Designing a minibinder against a bacterial response regulator

The target is a bacterial response regulator with this sequence: MKKILIVDDSVSIANAMRRALESLRYEVETLHESATFFDGRVTAFDPDLLILDINMPRFDGFYVLEMAKKINTCPRAKFLMCSTKIFEQDLNRARSLGADDFLIKPFNAAELTAKISALIGPP

The starting binder has this sequence: MTSEEYIRIFKTLDNIQLALMRLRERIEREGGGDRELIEDVDEISGAVGEIMLKVVEKIMRASRAEAQ

Structure prediction before any mutation:
Amino acid sequence: MKKILIVDDSVSIANAMRRALESLRYEVETLHESATFFDGRVTAFDPDLLILDINMPRFDGFYVLEMAKKINTCPRAKFLMCSTKIFEQDLNRARSLGADDFLIKPFNAAELTAKISALIGPP
Amino acid sequence: MTSEEYIRIFKTLDNIQLALMRLRERIEREGGGDRELIEDVDEISGAVGEIMLKVVEKIMRASRAEAQ
């Protein structure tokens, strides 16, 4: 029903999130390379929520967020930014680029679920 | 070209990619999973994706020039 795309270069973290969210009956896909965000797969999936890691090689989460907003890719989707460390400057930058919320690693399934429910509601 | 013109090009490529993905699904379902044809479609889809990534870079460059 509700579709979630996880963009994180850590396969283990992405898979852990995927398992938790699939157990709650969200439809979940993962991307492990930020460069592939713009090759058409994201548009085809049409997510309701993007969980976007900030610290990725080549194209970091800020770049992906900025370009997705400029191109208007997935205009209905909520953007949940995810990072191991968030400084106030990072929060301000993400907000100015249009992020909807943030999640700081490490987190447990309950924290993840609470954020997602607040942004897009139940599955 | 302007960033807006590049964005329109990107969106056309996006539609082409969606059509290729739907074609792949049809081959899988109706063609009994014709592996050779699927591989050919995947090759074309990969090339389209590469063009899309180049266009994203052009959008960013054009947008930054326009903001000055």
């Amino acid at each position: 029903m509700k579709k979630i795309l996880i963009v994180d270069d850590s396969v283990s973290i992405a898979n852990a999130m995927r398992r938790a969210l699939e157990s709650l009956r969200y439809e979940v896909e993962t991307l492990h390379e930020s460069a592939t965000f713009f090759d058409g797969r994201v548009t085809a999936f049409d997510p309701d929520l993007l969980i976007l890691d900030i610290n990725m090689p080549r194209f970091d989460g800020f770049y992906v967020l900025e370009m997705a907003k400029k191109i208007n890719t997935c205009p209905r989707a909520k953007f949940l930014m995810c990072s191991t460390k968030i400084f106030e400057q990072d929060l301000n930058r993400a907000r100015s680029l249009g992020a909807d919320d943030f999640l700081i690693k490490p987190f447990n399934a309950a924290e993840l679920t609470a954020k997602i429910s607040a942004l897009i509601g139940p599955p | 070209m302007t960033s807006e013109e590049y964005i329109r090009i990107f969106k056309t490529l996006d539609n082409i990619q969606l059509a290729l993905m739907r074609l792949r699904e049809r081959i899988e379902r109706e063609g009994g999973g014709d592996r050779e044809l699927i591989e050919d479609v995947d090759e074309i889809s990969g090339a389209v994706g590469e063009i899309m990534l180049k266009v994203v870079e052009k959008i960013m460059r054009a947008s930054r020039a326009e903001a000055q």

All structures and binding effects described here are model predictions, and experiments might show something different.

Round 1 tests Met52Asn in the binder's second helix, where the methionine rests against Asp39 and Gly40 of the target. The predicted consequence is preserved binding, and the starting design remains the parent, the best design so far on which each substitution is made. Asn52 forms a hydrogen bond to the backbone of target Phe38, which may compensate for the lost packing.

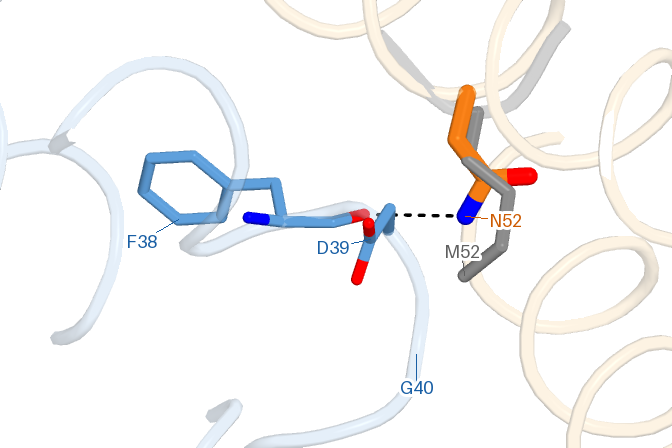
Met52Asn near target Phe38, Asp39 and Gly40, with the old side chain in gray, the new one in orange and target residues in blue. Here and below, any dashes link polar atoms that lie close in one sampled model; the description keeps to bonds found in a majority of the models.

Round 2 makes Gln17Leu in the first helix. The glutamine hydrogen-bonds to the backbone of target Asp39 and lies against Gly40. Compared with the parent, the computed outcome is negative for binding, and the substitution is dropped. The variant has no reliable modelled pose, so its contacts cannot be read. Leucine's side chain cannot form hydrogen bonds, however, and losing that link is a plausible cause.

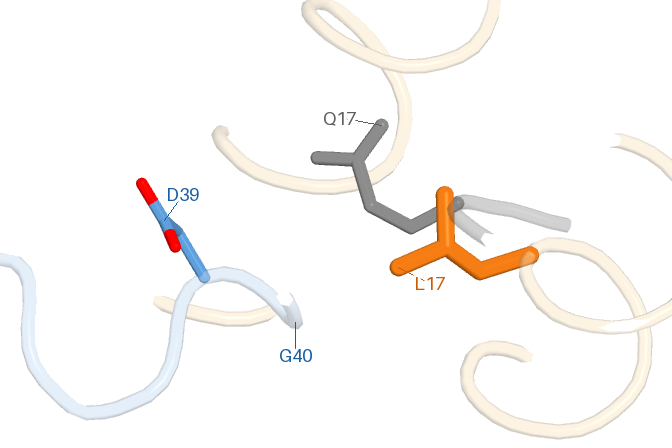
Gln17Leu with target Asp39 and Gly40.

Round 3 tries Leu18Tyr, replacing a side chain that touches target Ala44. The substitution is predicted to render the binder less potent, so Leu18 stays. Again the complex cannot be modelled with confidence. A large ring with a polar tip may be hard to accommodate here, but there are no contacts to confirm this.

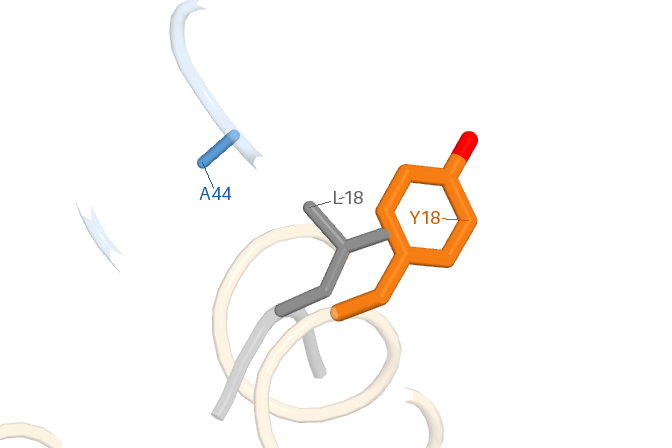
Leu18Tyr with target Ala44.

Round 4 introduces Asp14Leu. The aspartate both hydrogen-bonds to target Thr43 and packs against it. The predicted consequence is greatly strengthened binding, and this variant becomes the parent. Leu14 keeps the packing without the hydrogen bond. Burying a carboxylate means stripping away its water, a cost that one hydrogen bond may not repay, whereas leucine can cover the threonine's methyl group cheaply.

The surrounding interface also shifts. Binder Phe10 reaches target Thr73, binder Leu53 meets target Phe59, and binder Met21 moves from target Ala44 to Gly40. Binder Met52 loses touch with Gly40, and binder Lys11 gives up a hydrogen bond to the backbone of target Ile71. Some of the gain may come from this resettling.

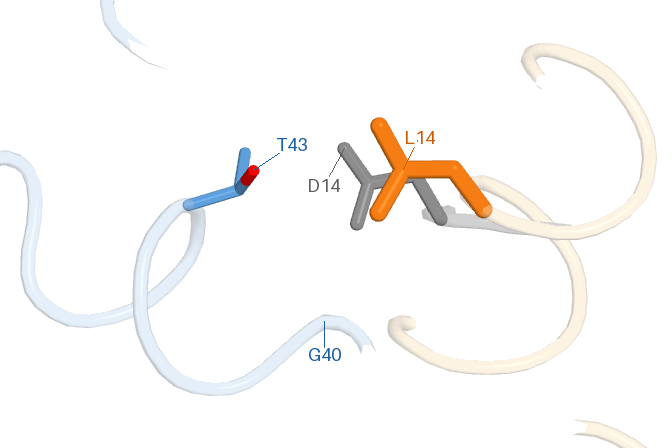
Asp14Leu with target Gly40 and Thr43.

Round 5 tests Leu53Gly, removing the second-helix side chain that now leans on target Phe59. Against the new parent, the computed result is flat for binding, and the leucine is retained. Gly53 makes no lasting contact, while binder Ser63 gains a hydrogen bond to target Lys70. That the whole side chain can go suggests that leucine contributes little at this position.

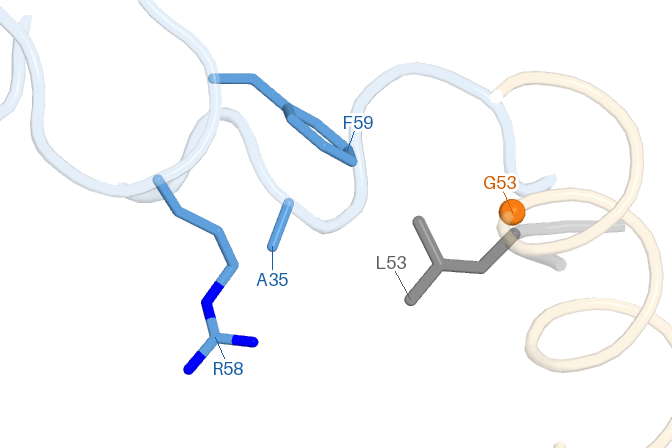
Leu53Gly with target Ala35, Arg58 and Phe59.

Round 6 makes Phe10Tyr in the first helix, where the ring sits against target Phe38, Ile71 and Thr73. This is predicted to render the binder more potent, and the variant becomes the parent. Tyr10 keeps those contacts and adds a hydrogen bond to the backbone of Phe38. The likely advantage is that the hydroxyl finds a partner without sacrificing any packing by the ring. The bond between binder Ser63 and target Lys70 appears too, but it brought no net gain in round 5 and is a less convincing explanation.

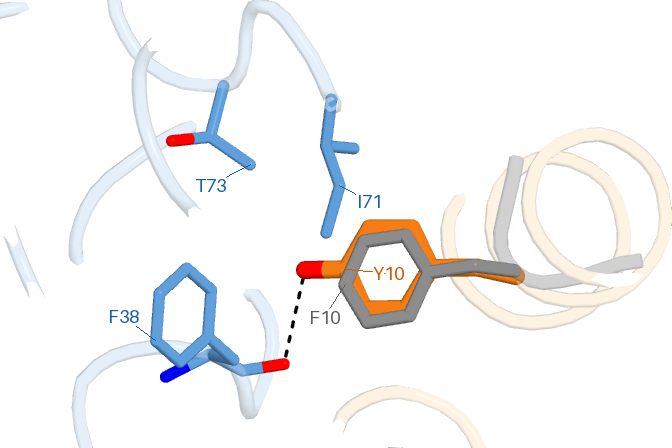
Phe10Tyr with target Phe38, Ile71 and Thr73.

Round 7 tries Leu53Ile, exchanging the leucine on target Phe59 for its isomer. The predicted consequence is strengthened binding, and Ile53 is carried forward in the new parent. It touches target Ala35 as well as Phe59. Isoleucine branches closer to the backbone than leucine does, which probably lets the same nonpolar volume fit this patch more closely.

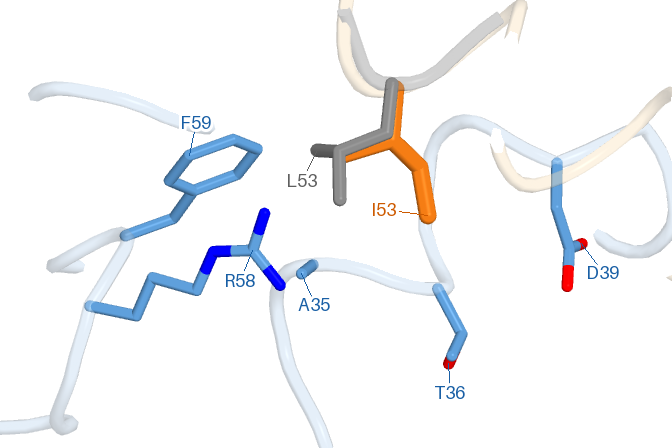
Leu53Ile with target Ala35, Thr36, Asp39, Arg58 and Phe59.

Round 8 introduces Glu57Met in the second helix. The glutamate forms a salt bridge with target Arg58 and lies against Phe59. The computed comparison with the parent is neutral for binding, so Glu57 stays. Met57 keeps the Phe59 contact but cannot pair with the arginine. Either the salt bridge is worth little, as is common near solvent, or the more hydrophobic side chain makes up for it.

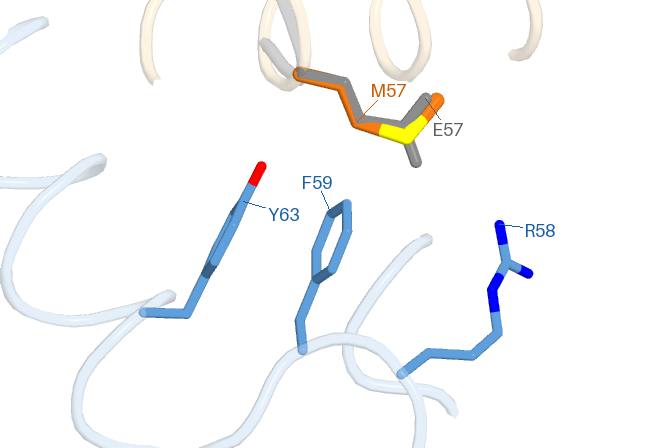
Glu57Met with target Arg58, Phe59 and Tyr63.

Round 9 tests Gln17Gly, deleting the side chain that hydrogen-bonds to the backbone of target Asp39. The model predicts a less potent binder, and the parent is unchanged. Gly17 has no stable contact with the target, although binder Met21 regains target Ala44. Glycine may also destabilize the helix, but its shared defect with leucine in round 2 is the missing amide, which suggests that the hydrogen bond matters.

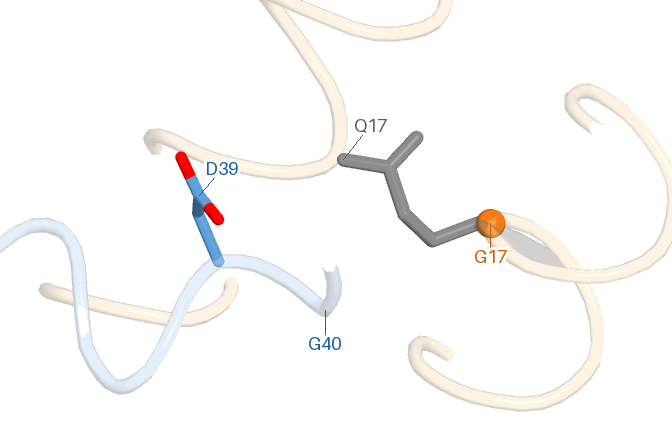
Gln17Gly with target Asp39 and Gly40.

Round 10 makes Ala67Ser near the binder's C-terminus, where the alanine has no persistent contact with the target. The predicted consequence is unchanged binding, and the substitution is not adopted. Ser67 does not engage the target either, so its hydroxyl presumably has nothing to add.

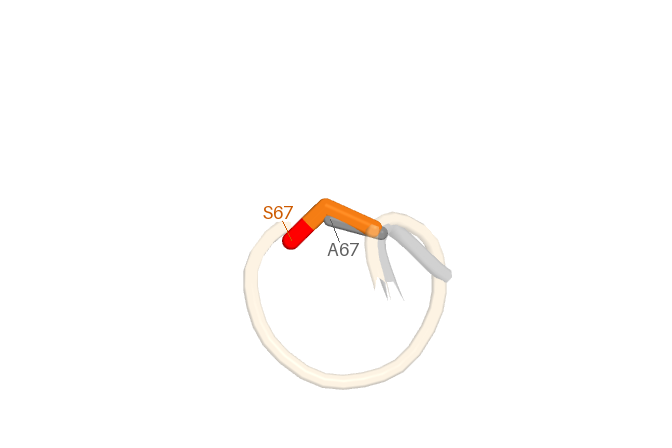
Ala67Ser, with no target residue close enough to be drawn.

Round 11 tries Lys11Arg in the first helix, where the lysine only grazes target Ile71. Relative to the parent, the computed outcome is flat for binding, and Lys11 is kept. Arg11 hydrogen-bonds to the backbone of Ile71. Fixing a long, flexible side chain in place and displacing water may cost about as much as the bond returns.

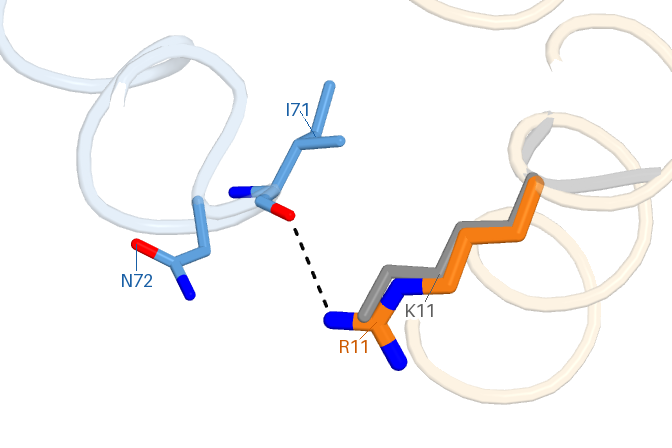
Lys11Arg with target Ile71 and Asn72.

Round 12 introduces Met52Lys, replacing the methionine that packs against target Asp39. This is predicted to render the binder far less potent, and it is discarded. Lys52 hydrogen-bonds to the backbone of target Phe38, and its neighbors rearrange. Binder Tyr10 loses its packing on target Phe38 and Thr73, and binder Gln17 switches its backbone partner from Asp39 to Gly40. New contacts from binder Leu18 to Gly40 and from binder Ile53 to Phe38 evidently do not compensate. A charge placed among these residues probably disturbs the fit around Tyr10 and Gln17.

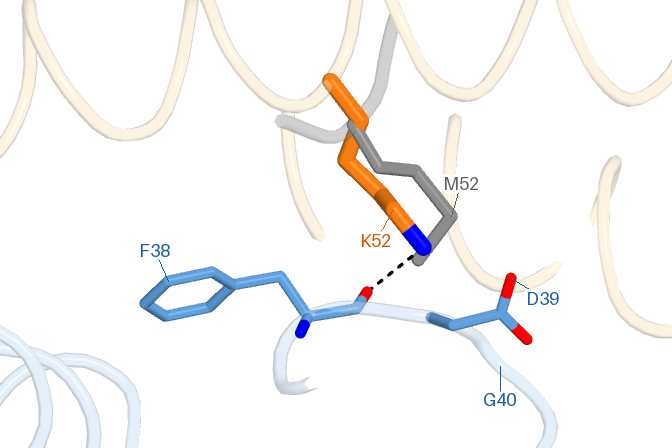
Met52Lys with target Phe38, Asp39 and Gly40.

Round 13 tests Met52Ser, putting a short polar side chain in place of the same methionine on target Asp39. The predicted consequence is greatly weakened binding, so Met52 remains. Ser52 only brushes target Phe38, and binder Met21 slides from target Gly40 to Ala44. Serine may be too small to replace the lost packing. Methionine is not the only workable residue, since asparagine was tolerated in round 1, but that was in the starting design and need not hold for this parent.

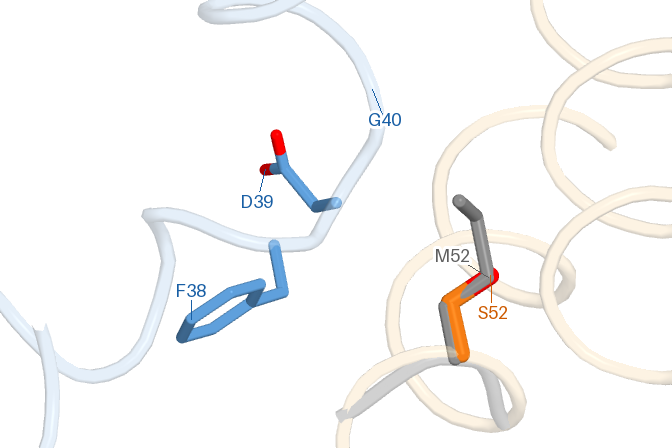
Met52Ser with target Phe38, Asp39 and Gly40.

Round 14 makes Lys11Tyr, at the lysine that sits just within reach of target Ile71. The computed effect on binding is neutral, and the parent stands. Tyr11 packs against Ile71 and hydrogen-bonds to the backbones of target Ile71 and Asn72, while binder Val56 also comes to touch Ile71. The richer contacts do not explain the flat result. Together with round 11, it suggests that this position has little influence.

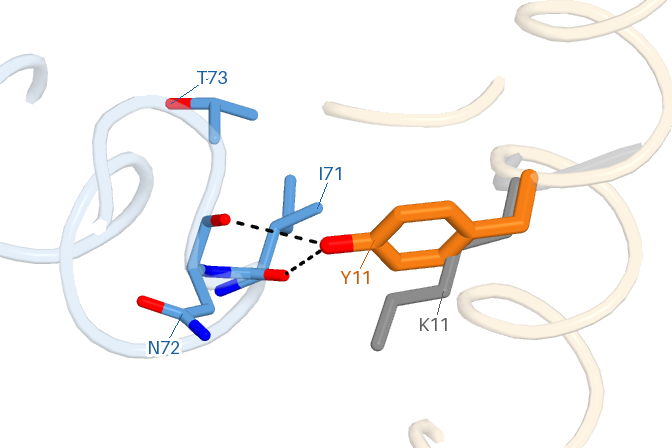
Lys11Tyr with target Ile71, Asn72 and Thr73.

Round 15 tries Leu18Phe, enlarging the side chain that rests on target Ala44. The binder is predicted to be neither more nor less potent, and Leu18 is retained. Phe18 spans target Thr43 and Ala44, and binder Met21 also reaches Ala44. A ring can therefore fit in this parent, so the loss with tyrosine in round 3 may reflect its hydroxyl or the earlier background rather than size alone.

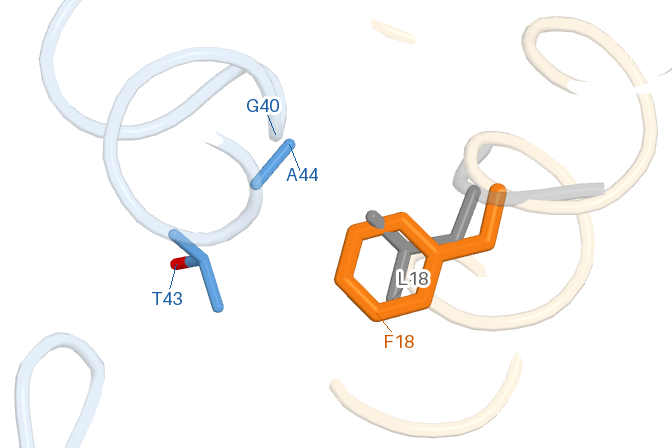
Leu18Phe with target Gly40, Thr43 and Ala44.

Round 16 introduces Ile59Tyr in the second helix, where the isoleucine nestles against target Met67 and Ile71. The predicted consequence is weakened binding, and Ile59 stays. Tyr59 keeps Met67 but exchanges Ile71 for Lys70, and binder Ser63 no longer packs against that lysine. An unfavorable approach between binder Arg64 and target Arg93 disappears, without rescuing the variant. The long, flat ring probably suits this hydrophobic patch less well than a compact aliphatic group.

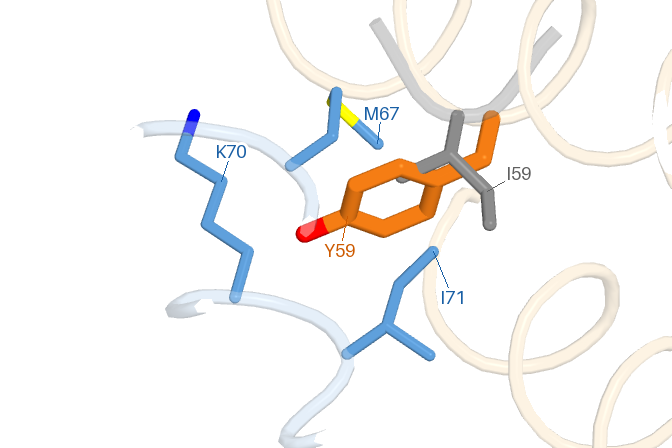
Ile59Tyr with target Met67, Lys70 and Ile71.

Round 17 tests Ile53Trp, at the isoleucine lying between target Ala35 and Phe59. Compared with the parent, the computed outcome is strongly negative for binding, and the substitution is dropped. Trp53 touches target Phe38 and Tyr63 in addition to Ala35 and Phe59, while binder Glu57 loses its salt bridge to target Arg58. Round 8 showed that this bridge can be spared, so crowding by the bulky indole is the likelier cause. With glycine tolerated and isoleucine favored, the site appears to reward shape over size.

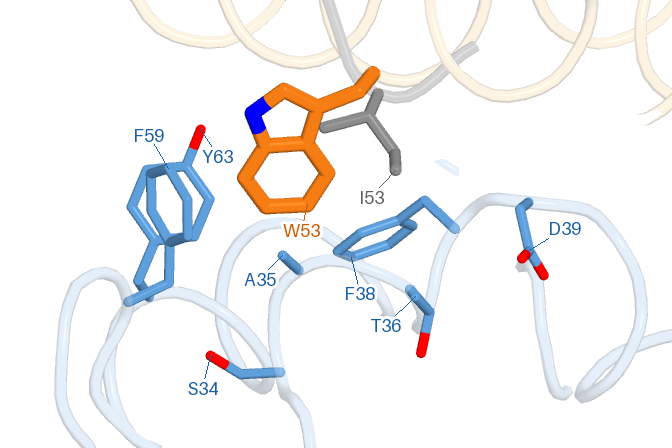
Ile53Trp with target Ala35, Phe38, Phe59 and Tyr63 among the surrounding residues.

The best design overall is the parent established in round 7, which carries Phe10Tyr, Asp14Leu and Leu53Ile. It has a confidently modelled interface and is predicted to bind far better than the starting design. Its sequence is: MTSEEYIRIYKTLLNIQLALMRLRERIEREGGGDRELIEDVDEISGAVGEIMIKVVEKIMRASRAEAQ

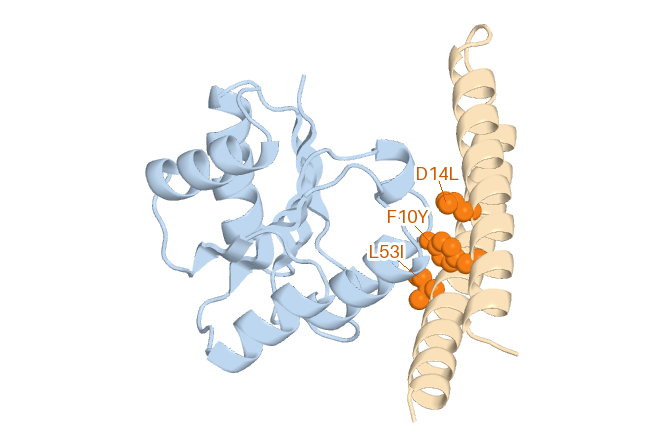
The whole final complex, with the target in pale blue, the binder in pale orange and the side chains that differ from the start as orange spheres.

Against this target, the predictions favor a largely nonpolar binding face with a few well-placed hydrogen bonds to the target's backbone. On the binder's first helix, they favor leucine over aspartate at position 14 to cover target Thr43, tyrosine at 10 to pack against and hydrogen-bond to target Phe38, and glutamine at 17 to reach the backbone of target Asp39. On the second helix, they favor methionine at 52 against target Asp39, isoleucine at 53 against target Ala35 and Phe59, and isoleucine at 59 against target Met67 and Ile71. Binder Val56 and Met60 also pack around target Met67, although neither was varied.

Binder positions 11, 57 and 67 tolerate the substitutions tried, and position 18 accepts leucine or phenylalanine. The predictions argue against removing the amide at 17, placing lysine or serine at 52, and introducing tryptophan at 53 or tyrosine at 59, and they call for caution with tyrosine at 18. Added contacts alone are a poor guide, and a side chain seems most useful when it fits its own patch of the target and leaves its neighbors' key interactions intact.